The target was a DUF433 domain-containing protein from Halobacteria.

Target sequence: MSSTVQIVKTPDILHGKPRVEGTRVGVLQVGELVRQRQWSISEVADQLGLDDAQVRAATEYYDEHPELMDTLRAQKEARKRSVTQQSQAE

Starting binder: QSLEEYLEEFFQDGDEEEAELIVKVVIKKGYTLEDLEKLIKERGYDYALQYLAVAFYKYYKKNGDKEKAEKALKIIEKYSKYNYKKELGEQ

All structures and binding changes described here came from a model's predictions of each variant's interface, and none was measured.

Where Phe11Leu and Gln50Arg were made, the binder's predicted affinity was preserved. Position 11, in a loop, had no steady contact with either side chain. In helix 4, Gln50 had only grazed the target's Gln47, whereas arginine packed against it and hydrogen-bonded to its backbone. That gain may have been offset by the binder's Tyr82 losing its packing on the target's Leu48 and Gly49. The starting design remained the parent, the best design so far, on which the next edits were made.

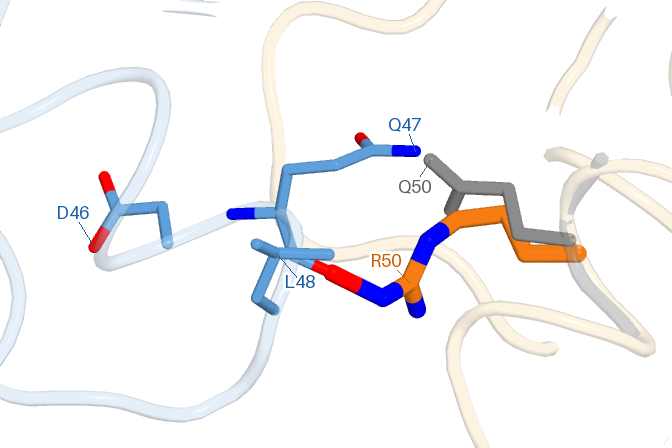
Gln50Arg near the target's Asp46, Gln47 and Leu48, with the old binder laid onto the new pose (old side chain gray, new one orange, target residues blue). Dashes in these pictures mark polar contacts in a single prediction; the discussion ignores those that don't recur across predictions.

Phe10Tyr, Tyr47Asn and Glu87Leu together were likely an improvement, and all were carried forward. Loop position 10 made no steady contact before or after. In helix 4, Tyr47 had packed on the target's Val25, Gln29 and Leu48, and the smaller asparagine kept only Leu48. At loop position 87, leucine gave up glutamate's hydrogen bond to the target's Gln47 but still packed there and also reached Trp39. Covering that aromatic ring with a nonpolar side chain plausibly helped, though no edit was tested alone.

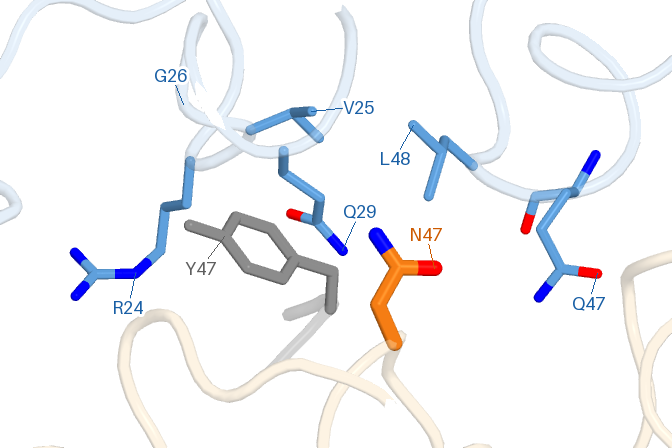
Tyr47Asn beside the target's Val25, Gln29 and Leu48.

Glu9Leu with Asp15Met gave a worse predicted binder, and the parent stood. Glu9 in helix 1 had formed a salt bridge with the target's Arg79, and Asp15 in the following loop had paired with its Lys76 and Lys80. The uncharged replacements merely brushed the target, suggesting that this basic stretch was better served by acidic partners.

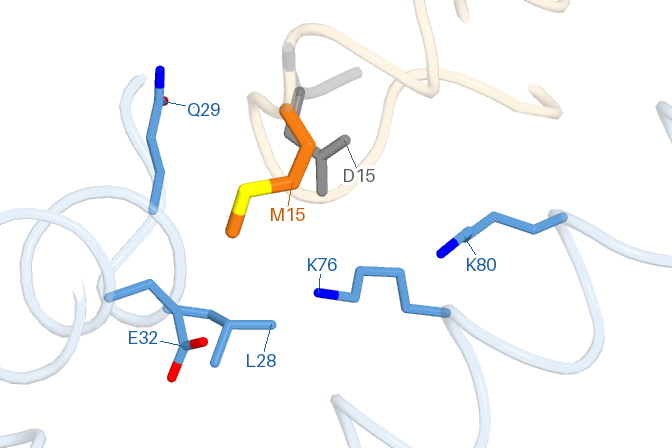
Asp15Met with the target's Lys76 and Lys80.

With Gln50Asp, Tyr51Gly and Tyr82Phe, predicted affinity slipped, and no reliable pose emerged. In the parent, Gln50 had lain at the edge of the target's Gln47, Tyr51 had hydrogen-bonded to its Gln29, and the loop residue Tyr82 had packed on its Gln47, Leu48 and Gly49. Glycine could not supply that hydrogen bond and may have loosened helix 4, but without a pose the cause remained open.

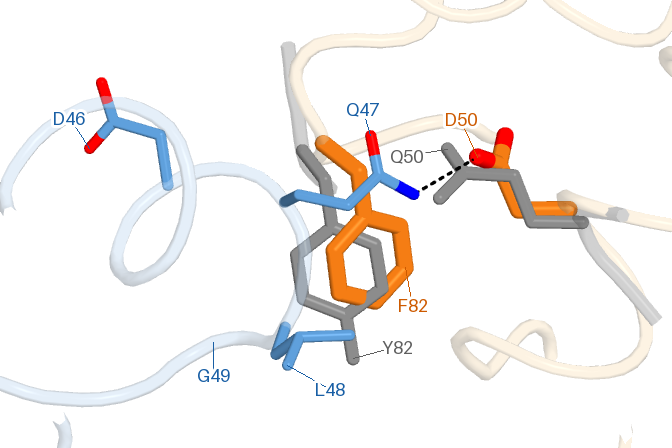
Tyr82Phe and Gln50Asp near the target's Gln47, Leu48 and Gly49.

Tyr6Val, Glu18Asp and Tyr82Ser were likely a setback, and the pose shifted. In helix 1, valine lost Tyr6's packing on the target's Arg79 and Val83. In helix 2, the shorter Asp18 kept a salt bridge to the target's Lys76 but no longer reached Arg79 or Lys80. Ser82 hydrogen-bonded to the backbone of the target's Asp46 and Gln47 while leaving Leu48 and Gly49. All three side chains had shrunk, and the new polar contacts apparently did not repay the lost packing.

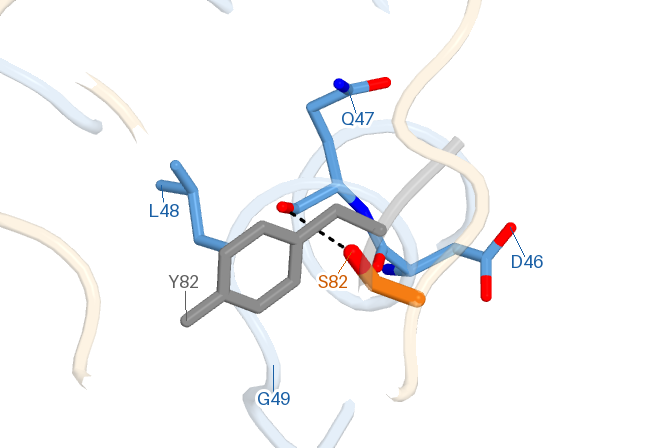
Tyr82Ser against the target's Asp46, Gln47, Leu48 and Gly49.

Asp15Met, Val25Arg and Leu87Phe made a far worse predicted binder, with no dependable pose. Methionine again removed the charge that had paired with the target's Lys76 and Lys80. Arginine put a long, charged chain where helix 2 had rested on the target's Ser87, and phenylalanine added bulk where leucine had met its Trp39 and Gln47. Any of these could have contributed.

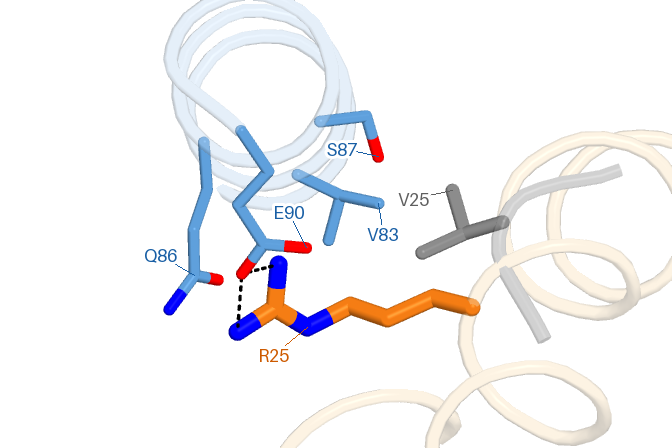
Val25Arg near the target's Val83, Gln86, Ser87 and Glu90.

Where Leu3Ile, Gln12Phe and Asn83Asp were made, computed affinity fell. In helix 1, position 3 lost its backbone hydrogen bond to the target's Gln86. At loop position 12, phenylalanine packed on the target's Leu14, Lys17 and Arg24, where glutamine had made only glancing contacts. Position 83 stayed marginal, near the target's Gln47. The contacts did not clearly explain the decline, but added aromatic packing was not enough in this combination.

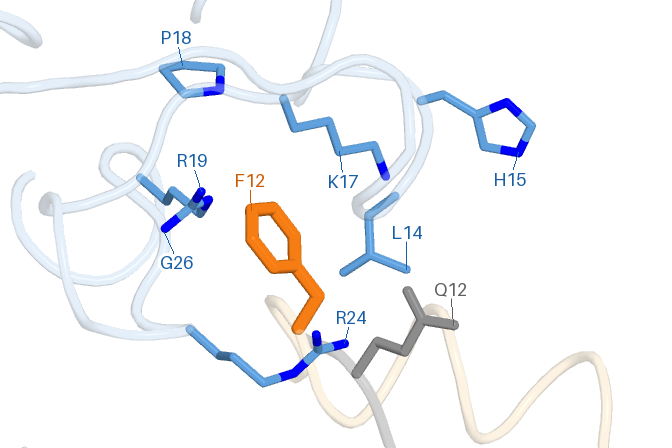
Gln12Phe among the target's Leu14, His15, Lys17 and Arg24.

Gln1His, Asp13Leu and Leu87Lys were likely a large setback, and the model could not place the binder with confidence. Gln1 had made a backbone hydrogen bond to the target's Gln86. The loop residue Asp13 had formed salt bridges with the target's Lys17 and Arg79, which leucine could not do, and Lys87 introduced a charge where leucine had covered the target's Trp39. Either mismatch could have mattered.

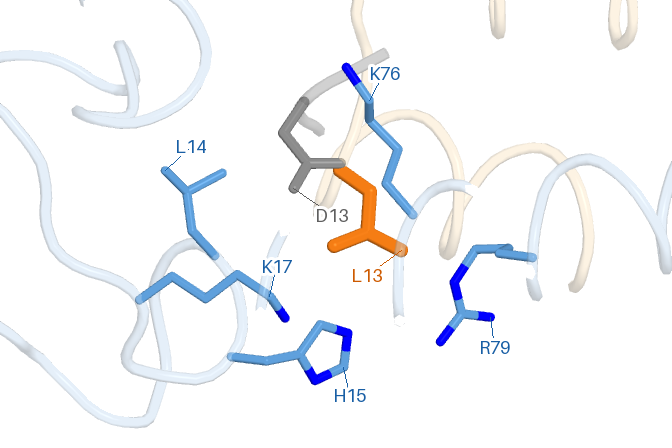
Asp13Leu near the target's Lys17, Lys76 and Arg79.

Asp13Leu, Glu17Pro and Lys28Glu also yielded a far worse predicted binder without a trustworthy pose. Besides the loss of Asp13's charge, proline removed Glu17's salt bridge to the target's Lys80 and may have distorted helix 2. Lys28, further along that helix, had only skimmed the target's Ser87. Two poor variants sharing Asp13Leu pointed to a need for an acid there, without isolating it.

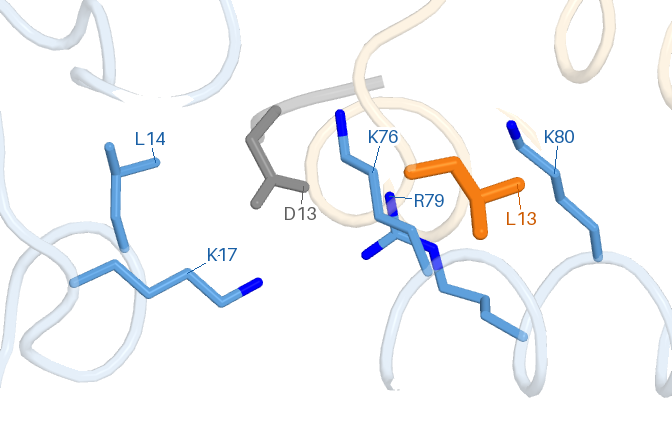
Asp13Leu near the target's Lys17, Arg79 and Lys80, with the variant laid onto the parent's pose.

With Gln50Val and Leu87Phe, modelled affinity slipped. Position 50 remained at the fringe of the target's Gln47, and phenylalanine packed on the same target residues as leucine, Trp39 and Gln47. Next door, the binder's Lys86 lost its packing on the target's Glu43. The larger ring may have disturbed its neighbour, or valine may have suited helix 4 poorly; the contacts offered little to go on.

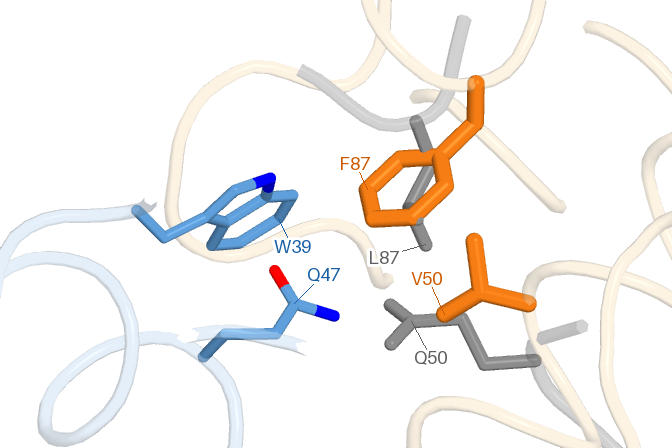
Leu87Phe and Gln50Val with the target's Trp39 and Gln47.

Gln12Tyr, Glu18Leu and Gly89Asn were likely a large improvement, and this variant became the parent. Where glutamine had hardly engaged, Tyr12 packed on the target's Leu14, His15 and Arg79 and hydrogen-bonded to Lys17 and Arg79. Unlike the earlier phenylalanine, it offered a hydroxyl as well as a ring, which plausibly suited this partly nonpolar, partly basic site. Leu18 gave up salt bridges to the target's Lys76 and Arg79 but kept packing on Lys80, so an acid was dispensable there. Loop position 89 made no steady contact either way. The binder's Tyr6 also gained a hydrogen bond to the target's Gln86, and the credit could not be divided among the edits.

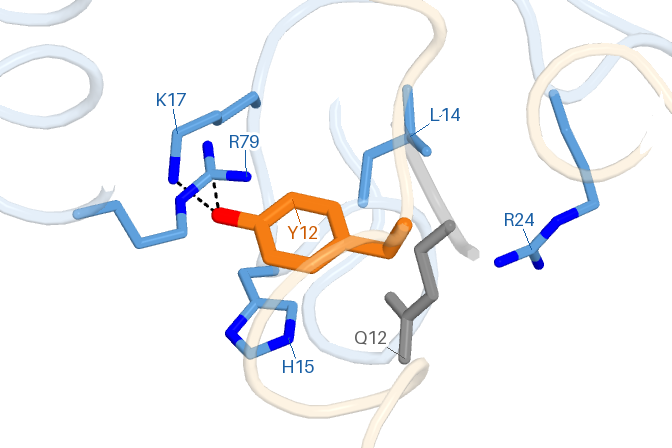
Gln12Tyr among the target's Leu14, His15, Lys17 and Arg79.

Glu17Gln, Tyr82Phe and Asn83Leu produced a far worse predicted binder. Gln17 reduced the salt bridge with the target's Lys80 to a hydrogen bond, although it also removed a like charge near the target's Glu77. Phe82 left the target's Gln47, Leu48 and Gly49 for Trp39 and Glu43, and Leu83 packed on Gln47 but lost asparagine's backbone hydrogen bond to it. The weaker charge pairing and the displaced loop were both plausible causes.

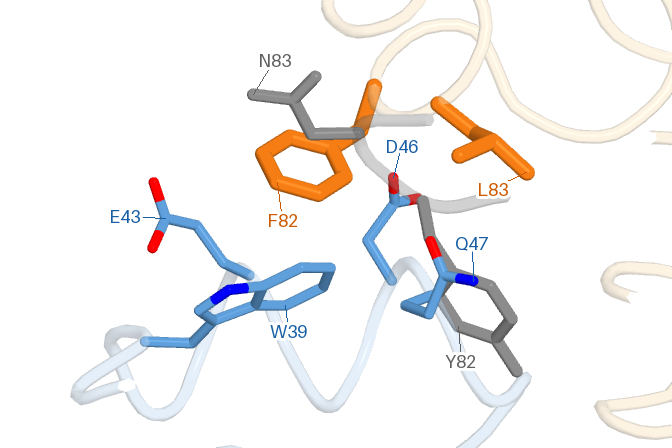
Tyr82Phe and Asn83Leu near the target's Trp39, Glu43, Asp46 and Gln47, with the old binder laid onto the new pose.

Where Asp13Glu and Glu20Asn were made, predicted affinity climbed, and both edits passed into the parent. Asp13 had by then been pairing with the target's Lys76 and Arg79, and glutamate kept both salt bridges. Position 20, in helix 2, had no steady contact before or after. The longer acid may have reached its partners more comfortably, but the unchanged contacts did not account for the gain.

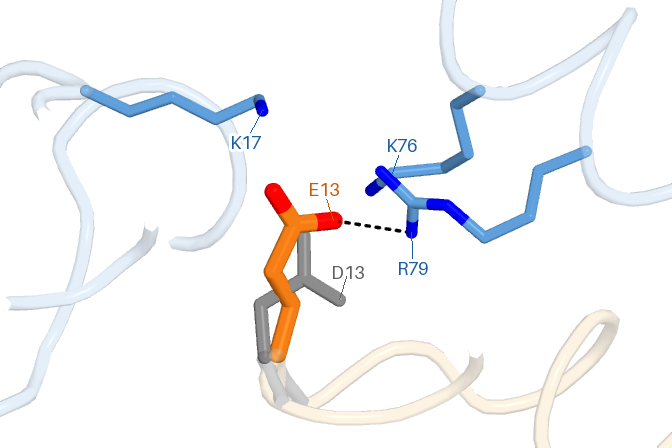
Asp13Glu with the target's Lys17, Lys76 and Arg79.

Tyr10Leu, Leu18Trp and Asn83Arg were likely a major setback. Tyr10 had come to pack on the target's Val83 and Gln86, and leucine lost both. Trp18 spread from the target's Lys80 onto Arg79 and Val83, while Arg83 lost the backbone hydrogen bond to the target's Gln47. The pose shifted, and the binder's Tyr6 left the target's Gln86. Tryptophan may have been too bulky, winning local contacts at the expense of the wider fit.

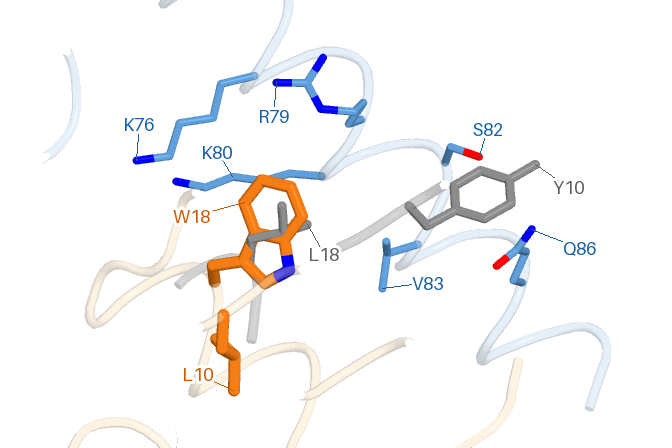
Leu18Trp and Tyr10Leu along the target's Arg79, Lys80, Val83 and Gln86.

Tyr12Asp, Asn83Tyr and Lys86Tyr gave a worse predicted binder. Asp12 still packed on the target's Leu14 and His15 and formed a salt bridge with Lys17, but it lost Arg79, as did the binder's Glu13. Tyr83 traded the backbone hydrogen bond to the target's Gln47 for packing on Asp46. In the same loop, Tyr86 packed on the target's Trp39, Glu43 and Gln47 but could not keep lysine's salt bridge to Glu43. The lost links to Arg79 and Glu43 may have outweighed these gains.

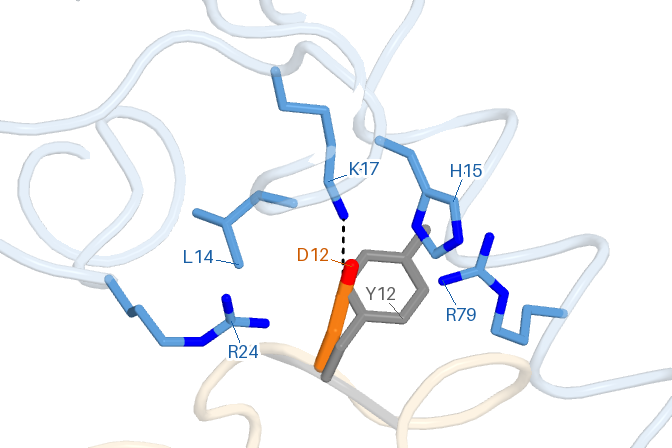
Tyr12Asp among the target's Leu14, His15, Lys17 and Arg79.

With Val25Ser and Tyr82His, predicted affinity dropped sharply. The binder's Val25 had packed on the target's Val83, Gln86 and Ser87, whereas serine only grazed Glu90. His82, like the earlier serine at that position, hydrogen-bonded to the backbone of the target's Asp46 and abandoned Leu48 and Gly49. Losing packing at two separate patches probably explained the fall.

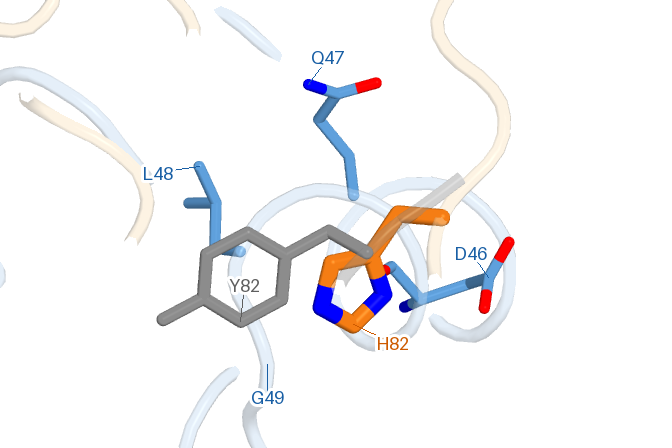
Tyr82His against the target's Asp46, Gln47, Leu48 and Gly49.

The best design overall was therefore the parent that came from Asp13Glu and Glu20Asn, and it also carried Phe10Tyr, Gln12Tyr, Glu18Leu, Tyr47Asn, Glu87Leu and Gly89Asn. Its interface was modelled with confidence, and it was predicted to bind far better than the start.

Final binder: QSLEEYLEEYFYEGDEELANLIVKVVIKKGYTLEDLEKLIKERGYDNALQYLAVAFYKYYKKNGDKEKAEKALKIIEKYSKYNYKKLLNEQ

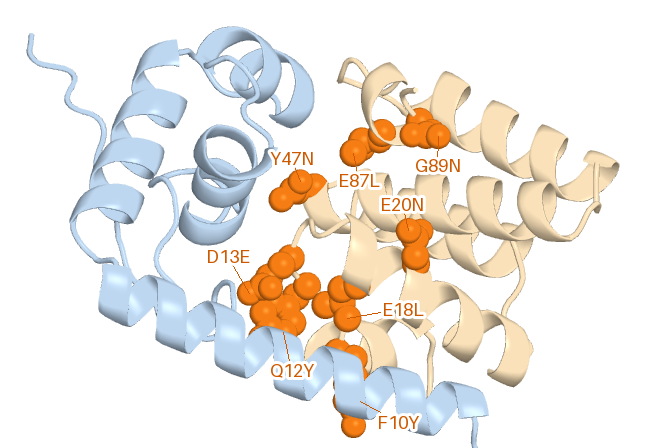
The whole final complex, with the target pale blue, the binder pale orange and the side chains that differ from the start as orange spheres.

Because edits always came in groups, the preferences at single positions remained inferences. Along the target's basic stretch of Lys76, Arg79 and Lys80, the predictions favored acids at binder positions 13, 15 and 17, with leucine at 18 packing on Lys80. They favored tyrosine at 12, packing on the target's Leu14 and His15 while hydrogen-bonding to its Lys17 and Arg79. Further along, the binder's Tyr6, Tyr10 and Val25 together covered the target's Val83, Gln86 and Ser87, and its Asn47 and Tyr51 supplied hydrogen bonds to the target's Gln29.

Around the target's Trp39, Glu43 and Gln47 to Gly49, the predictions favored a binder loop with tyrosine at 82, asparagine at 83, lysine at 86 and leucine at 87. Every variant that replaced Tyr82 or Asn83 fared worse. The predictions also weighed against neutralizing the acids at 13, 15 and 17, putting polar or charged residues at 25, and adding aromatic bulk at 18 or 87.